Antibody variants against a DUF2384 domain-containing protein

Target, DUF2384 domain-containing protein: MNIGTVYKPKAPVRMSVSLLATLSLPTQPVDAHMRILAGFSSDIVARLSSEIKIDEMTICQWVGISRATYHRKIKDDKKVFSVEHSGKFYMFVKVLDTAIQLFNGDVSAVIQWLQSPARALGGERPLQMLSTPTGVEAVIDLIGQIEHGVIS

Starting Fv, with heavy chain (HC) and light chain (LC) each numbered sequentially: VH: EVQLVESGGGLVQPGGSLRLSCAASGFILSYRAMNWVRQAPGKGLEWVGEIRSKRVGGTTHYAESVKGRFTISRDDSKNSLYLQMNSLKTEDTAVYYCARLELGTRSGIPKPIGFDPWGQGTTVTVSS VL: DIVMTQTPLSLSVTPGQPASISCKSSQSLLYSEGITLLNWVLQKPGQSPQRLIYEVSNRDSGVPDRFSGSGSGTDFTLKISRVEAEDVGVYYCMQTLRGLTFGQGTKLEIK

The predicted pose of the binder on its target:
Amino acid sequence: MNIGTVYKPKAPVRMSVSLLATLSLPTQPVDAHMRILAGFSSDIVARLSSEIKIDEMTICQWVGISRATYHRKIKDDKKVFSVEHSGKFYMFVKVLDTAIQLFNGDVSAVIQWLQSPARALGGERPLQMLSTPTGVEAVIDLIGQIEHGVIS
Amino acid sequence: EVQLVESGGGLVQPGGSLRLSCAASGFILSYRAMNWVRQAPGKGLEWVGEIRSKRVGGTTHYAESVKGRFTISRDDSKNSLYLQMNSLKTEDTAVYYCARLELGTRSGIPKPIGFDPWGQGTTVTVSS
Amino acid sequence: DIVMTQTPLSLSVTPGQPASISCKSSQSLLYSEGITLLNWVLQKPGQSPQRLIYEVSNRDSGVPDRFSGSGSGTDFTLKISRVEAEDVGVYYCMQTLRGLTFGQGTKLEIK
Repeated sequence: MNIGTVYKPKAPVRMSVSLLATLSLPTQPVDAHMRILAGFSSDIVARLSSEIKIDEMTICQWVGISRATYHRKIKDDKKVFSVEHSGKFYMFVKVLDTAIQLFNGDVSAVIQWLQSPARALGGERPLQMLSTPTGVEAVIDLIGQIEHGVIS
Repeated sequence: EVQLVESGGGLVQPGGSLRLSCAASGFILSYRAMNWVRQAPGKGLEWVGEIRSKRVGGTTHYAESVKGRFTISRDDSKNSLYLQMNSLKTEDTAVYYCARLELGTRSGIPKPIGFDPWGQGTTVTVSS
Repeated sequence: DIVMTQTPLSLSVTPGQPASISCKSSQSLLYSEGITLLNWVLQKPGQSPQRLIYEVSNRDSGVPDRFSGSGSGTDFTLKISRVEAEDVGVYYCMQTLRGLTFGQGTKLEIK
């Protein structure tokens, strides 16, 4: 008697590790503020590049770090990025971390989504919105709207 | 493996209160919105409400039939979801499920494709 | 709110015969070209609901190919080409375009 049998087995659970945790970055706002003020080490871009499989210069372009600035910083392992660059980098990683967990660890889908125009953003790409604090808030809100069944 | 287990159901008189729990395992609850869905005896499925992840503001939304009486909360440190039910009515009698909204990424566009997983449910009976 | 209306609400089928369930929405469920947010859920006796079909026609893993979904806009259909005893239960359509709403359910029984 197989009454009560489900049609499909449950999909295997996909344990996703937080991107913030992988980069040793804090999640609590006060802790993040202090880490940003201290400045991120010169290797943080390379570490992110390794995790999301996007080249370092593309990441720098996305967070507003010039090629010249980047090369100067990576020559000396004791140099840190400015407060401004560290802040932009942190906010970019925060958006990635949130979206990757929502997309069940599918990094390539998140990267594709970030570069695609969204009606909820007036036709802007989520990636372009990350240049300002209010744009970051709009992208985080869009991520929440998608989870509620409100379409972007 | 992803699992949701509800508990806390029982018999309660009209006007009473009850708190349901949902224990999540196999995923990081703090990143996900969570939902409650109920099913009255012999009836269909009714969405009750949601709580969004703290990562995106942590807001709650409710069906009109329960607004003002039910409160959804979460304790991310315990990977747990809660439903506080106050001012209970006989029509609140139901099996209560917690459920996670799944996003599909087919064609590279994220979109909600229903609930997966669902919990096993916990029964609330409101009668005098 | 988008209202989901199923017909019939009850269906009794001889084993081996086809079954068809209609679902109509009060608004188009089209999100963008090629993407329509209509899903089917099955609740077998004594079980929790389980997703059966998503995005109109995509079967979940383990769902037999005798199940098929079709439709567009506001009109959708779930078909079972040959009903088996294990198919008994209540079938719900569910929209995920604006909020989350279910149809009333269609109870499938074996004659």

All structures and binding outcomes here are computed predictions, not laboratory measurements.

1. Q: What do HC L103F and HC T105Y do to the starting design? A: Computed binding goes up sharply, and this variant becomes the parent, the design on which further swaps are made. In CDR-H3, HC F103 keeps the leucine's contacts with target L102 and I146 and adds E147. HC Y105 still lies against target F103 and A109, and now hydrogen-bonds to D106. The larger rings probably cover this mostly hydrophobic patch better, outweighing the loss of some CDR-H1 contacts, though their separate shares are unknown.

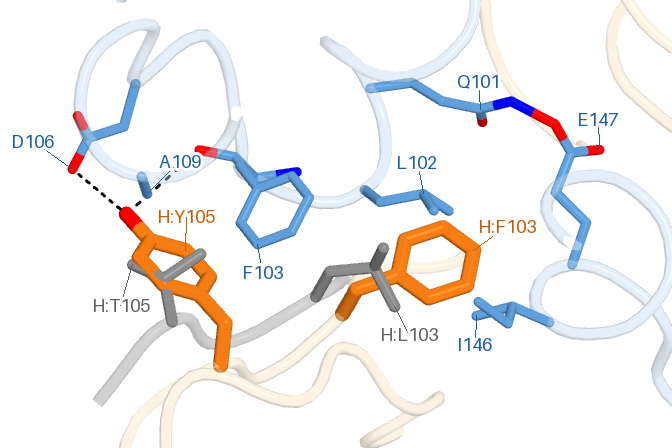
HC L103F and T105Y, with old side chains gray, new ones orange, and target residues including L102, F103, D106 and I146 blue. Here and below, any dashes link polar atoms that lie close in one sampled model; some don't hold up in repeat predictions, and the text doesn't count them.

2. Q: How does the parent respond to HC S53N and HC R55K in CDR-H2? A: Computed binding goes down steeply, and the parent stays. HC S53 hydrogen-bonds to target Q101 and E147 in the parent, while HC R55 forms a salt bridge with target D97. Both swaps look mild, but the variant cannot be placed reliably on the target, so no new contacts explain the fall.

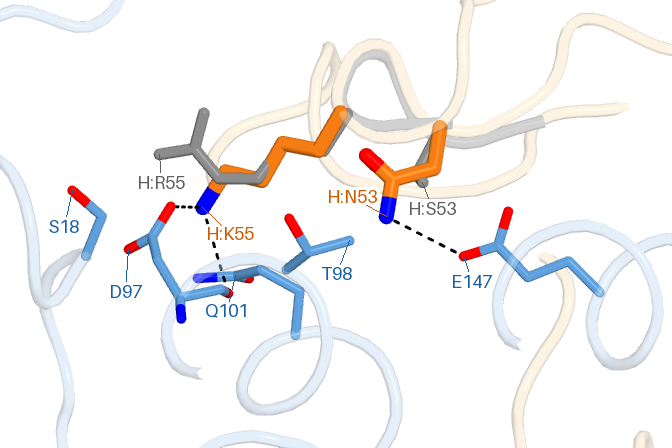
HC R55K and S53N near target D97, T98, Q101 and E147.

3. Q: What follows from HC R100T and HC Y105R in CDR-H3? A: The pair sends computed binding far down and is dropped. HC R100 has no consistent target contact, though it may support the loop, whereas HC Y105 rests on target F103, D106 and A109. Losing the support or the ring could matter, but the variant's position is too uncertain to tell.

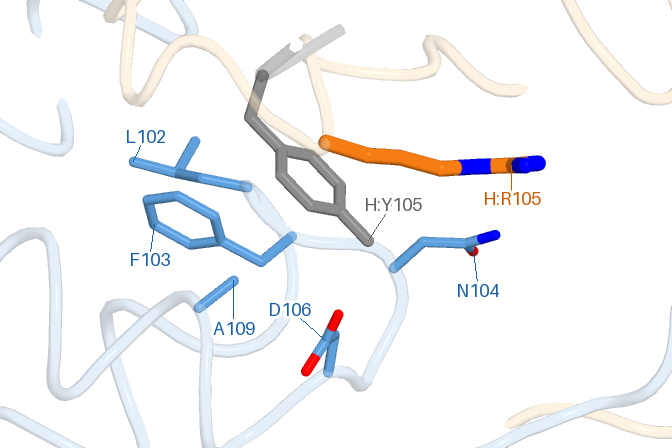
HC Y105R, overlaid on the parent's pose, with target F103, D106 and A109.

4. Q: What happens with HC R55G and LC R98L? A: Computed binding goes up, and both swaps carry forward. HC G55 gives up the salt bridge to target D97 and only grazes K94, T98 and I140. In CDR-L3, the arginine merely brushed target V150, while LC L98 sits against I151. The antibody shifts, and LC framework contacts with target Y7 disappear. Extra room in CDR-H2 or the new hydrophobic contact may account for the gain.

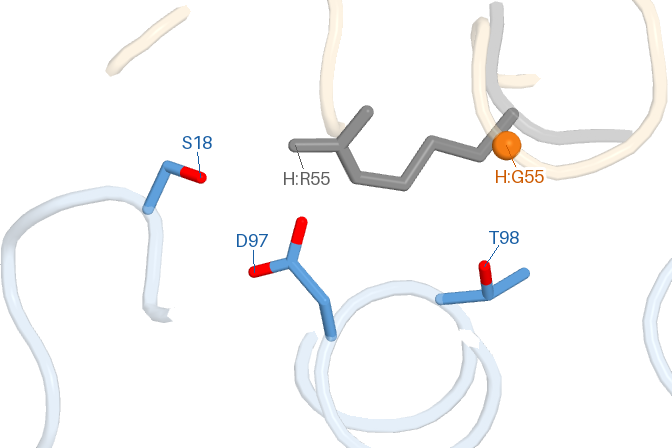
HC R55G beside target S18, D97 and T98.

5. Q: How do HC R32Y and HC G55L fare? A: Computed binding goes down a long way, so neither is kept. In CDR-H1, HC Y32 touches target Q101 just as the arginine did. HC L55 presses on target D97 and T98, and the pose moves: HC S53 loses hydrogen bonding to target E147, and HC L101 stops packing against it. The added contacts seem a poor trade for that hold on E147.

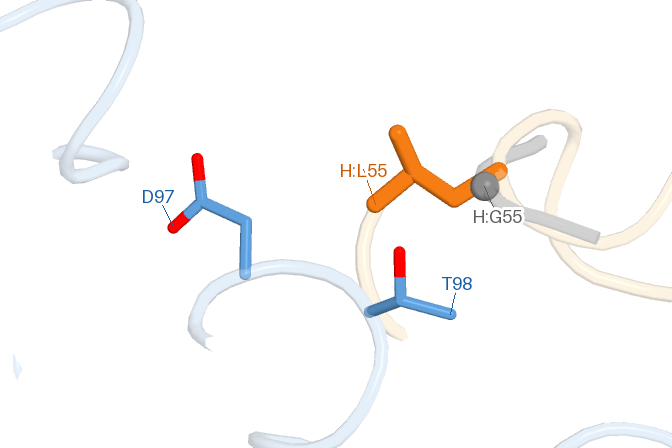
HC G55L with target D97 and T98.

6. Q: What comes of HC R52L with HC F103Q? A: Computed binding goes down heavily, and the parent stands. In CDR-H2, HC L52 retains the arginine's contacts with target G144, E147 and H148. HC Q103 keeps target L102 but loses I146 and E147. Replacing a ring with a polar amide on a hydrophobic surface is the likelier cause, although this round does not isolate it.

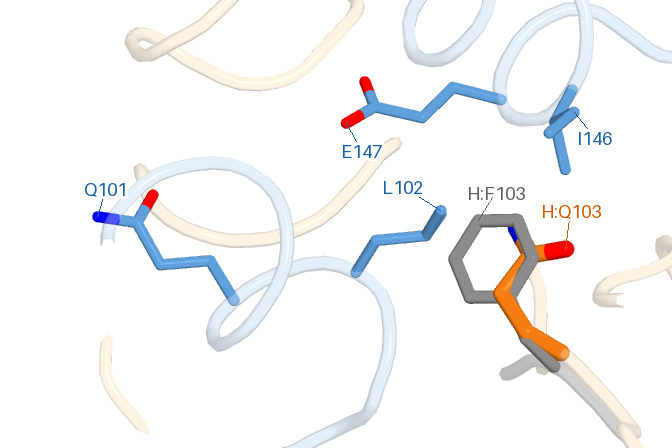
HC F103Q among target Q101, L102, I146 and E147.

7. Q: What is the effect of HC S53Y and HC V56E? A: Computed binding goes down sharply, and both are discarded. In the parent, HC S53 hydrogen-bonds to target E147, and HC V56 nestles against I140, I143, G144 and E147 on the target helix. No dependable pose emerges for the variant. Plausibly, tyrosine is too bulky, or glutamate is ill suited to a hydrophobic patch beside another acid.

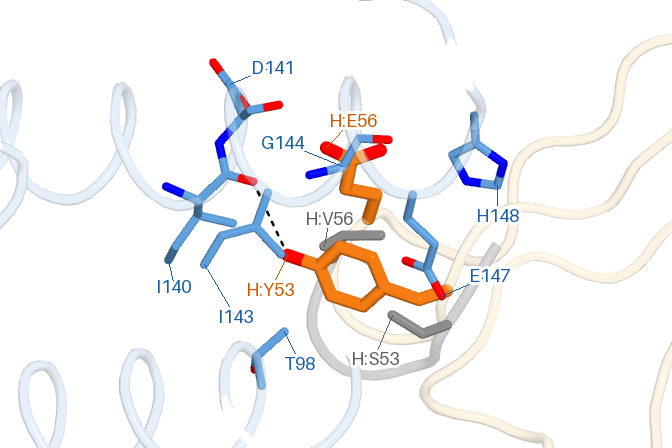
HC S53Y and V56E near target I140, I143, G144 and E147.

8. Q: Where do HC V56G and HC Y105P lead? A: They take computed binding far down, leaving the parent in place. Glycine removes the side chain that meets target I140 and I143, and proline removes the ring and hydroxyl that meet F103 and D106. Stripping both patches is a reasonable explanation, but the predicted complex is too uncertain to confirm it.

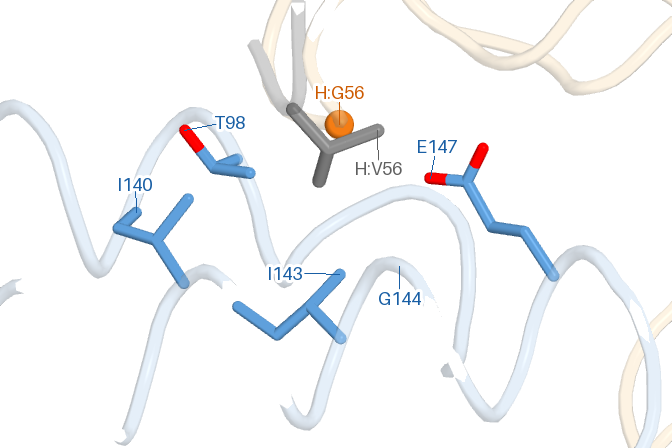
HC V56G, overlaid on the parent's pose, with target I140, I143, G144 and E147.

9. Q: What does HC R52L do alongside LC L100F? A: Computed binding goes up, making this the new parent. With some shift in pose, HC L52 again keeps target G144, E147 and H148. LC L100 had no lasting target contact, but the phenylalanine reaches from CDR-L3 to target H148 and G149, perhaps filling a gap. The credit cannot be divided, though the result points further toward HC F103Q as the trouble in round 6.

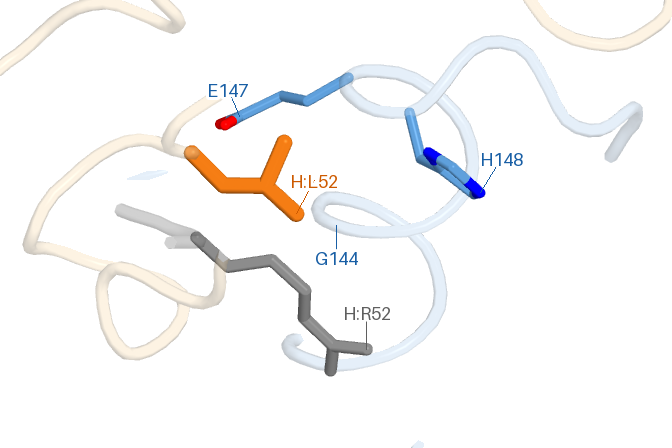
HC R52L against target G144, E147 and H148.

10. Q: What about LC S61N and LC G99S? A: Computed binding holds about level, and the parent is retained. In CDR-L2, LC N61 exchanges packing on target P9 for a glancing touch of K8. LC S99 preserves the hydrogen bond to target G149, which joins backbone to backbone and so probably tolerates a small side chain.

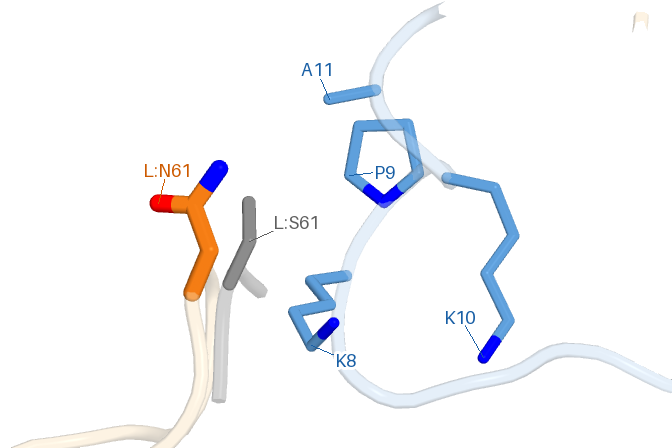
LC S61N near target K8, P9, K10 and A11.

11. Q: How does pairing HC S53N with LC F100R turn out? A: Computed binding goes down, and the pair is set aside. HC N53 keeps the serine's bonding to target E147 and also bonds to the T98 backbone. LC R100 bonds to the backbone of target E147 and H148 but loses the ring's contact with G149. The new hydrogen bonds may not repay the cost of taking larger polar groups out of water.

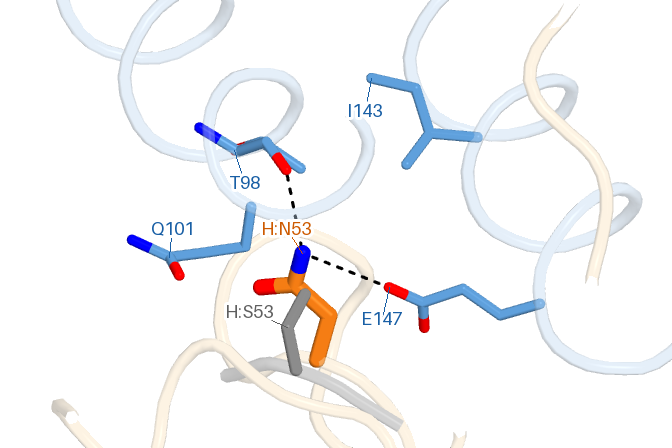
HC S53N with target T98, Q101, I143 and E147.

12. Q: What results from HC E50Y and LC L98W? A: Computed binding goes down, so the parent continues. LC W98 makes a backbone hydrogen bond to target G149, which the leucine only skimmed. HC Y50 still touches target H148 but lacks the glutamate's hydrogen bond, and framework residue HC H61 loses H148 altogether. Disrupting the polar network around this histidine is the probable cost.

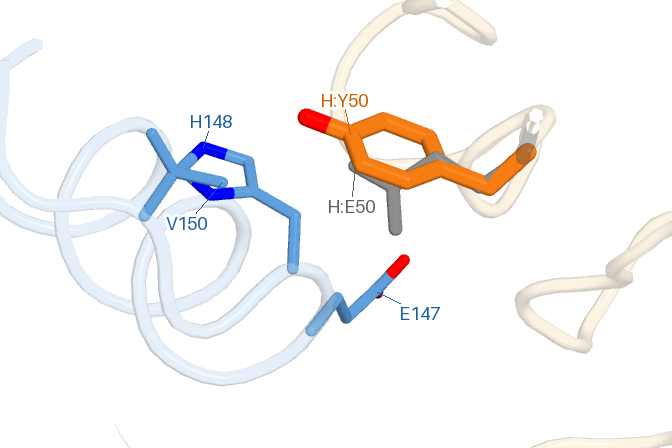
HC E50Y beside target E147, H148 and V150.

13. Q: What do HC Y31R and HC Y105V bring? A: Computed binding is essentially unchanged, and neither swap is adopted. HC R31 keeps the contact with target S18 and adds a salt bridge to D97 and a hydrogen bond to its backbone. HC V105 holds target F103 but loses D106 and A109, and the pose shifts. Gain and loss may cancel.

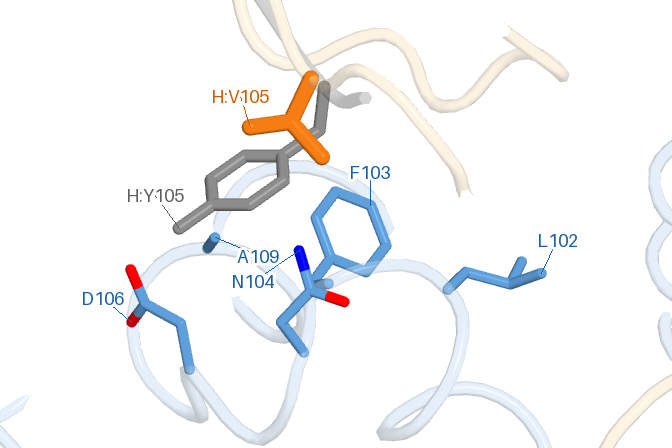
HC Y105V with target F103, D106 and A109.

14. Q: How do HC Y105P and LC F100Y compare with the parent? A: Computed binding goes down, and the parent remains. HC P105 keeps none of the tyrosine's steady contacts with target F103, D106 and A109. LC Y100 trades packing on target H148 and G149 for a hydrogen bond to the E147 backbone. Lost aromatic packing at either site could explain the decline.

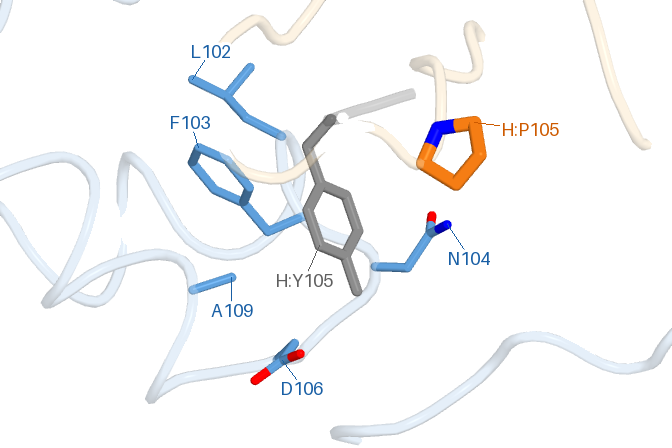
HC Y105P near target F103, D106 and A109.

15. Q: What happens with HC L52S and HC L101I? A: Computed binding stays about the same, and the parent is kept. HC L52 packed against target G144, E147 and H148, and HC L101 against E147, whereas their replacements only brush E147. The contacts do not explain why this costs so little.

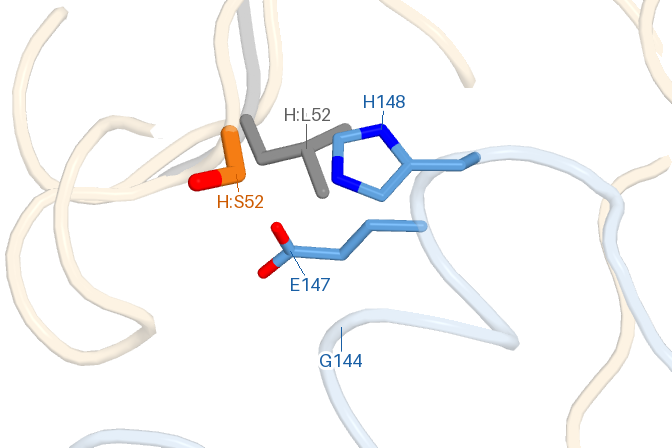
HC L52S with target G144, E147 and H148.

16. Q: What is the outcome of HC G55L with LC G99T? A: Computed binding goes down, and neither swap is taken. HC L55 packs against target K94, T98 and I140, which glycine hardly reached, but HC L52 loses target G144 and HC V56 loses E147. The backbone bond from LC position 99 moves from target G149 to H148. Added bulk at either glycine may disturb the fit nearby.

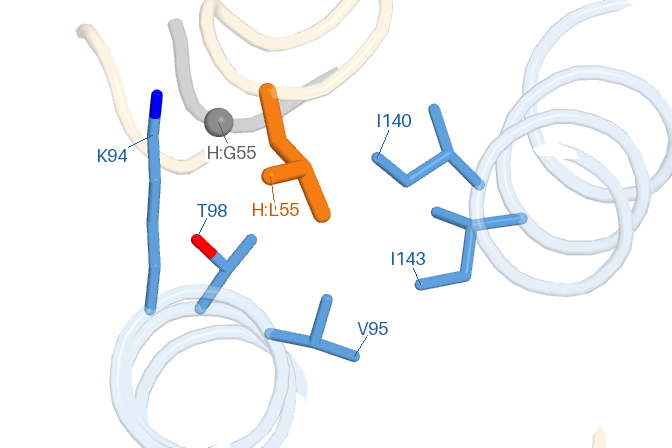
HC G55L among target K94, T98, I140 and I143.

The best design overall comes from round 9 and carries HC R52L, R55G, L103F and T105Y with LC R98L and L100F. Its computed binding is far above the start's, and its interface is predicted with confidence.

Final sequence: VH: EVQLVESGGGLVQPGGSLRLSCAASGFILSYRAMNWVRQAPGKGLEWVGEILSKGVGGTTHYAESVKGRFTISRDDSKNSLYLQMNSLKTEDTAVYYCARLEFGYRSGIPKPIGFDPWGQGTTVTVSS VL: DIVMTQTPLSLSVTPGQPASISCKSSQSLLYSEGITLLNWVLQKPGQSPQRLIYEVSNRDSGVPDRFSGSGSGTDFTLKISRVEAEDVGVYYCMQTLLGFTFGQGTKLEIK

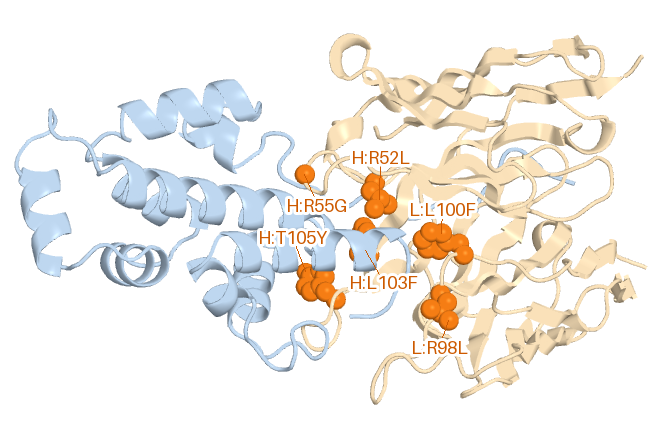
The whole final complex, with the target pale blue, the antibody pale orange, and side chains that differ from the start as orange spheres.

The predictions favor a binder that surrounds target E147 and H148 with well-fitted polar partners: a small serine at HC 53 for E147, and HC E50 and H61 for H148. Around them, they favor hydrophobic cover, with HC V56 on target I140 and I143, HC F103 on L102 and I146, and HC P110 on L102, F103 and W113. Tyrosine at HC 105 offers both a ring for target F103 and a hydrogen bond for D106. Along the target's tail, the favored arrangement places LC F100 against H148 and G149, a small residue at LC 99 bonded to the G149 backbone, and LC Y31 on I151. HC 52 appears more forgiving.

Because the swaps come in pairs, the cautions are inferences. The predictions disfavor leucine in place of HC G55, larger residues at HC 53, glycine or glutamate at HC 56, tyrosine at HC 50, glutamine at HC 103, proline or arginine at HC 105, and polar groups at LC 100. Extra contacts seem of little value when they loosen the modelled hold on target E147 and H148.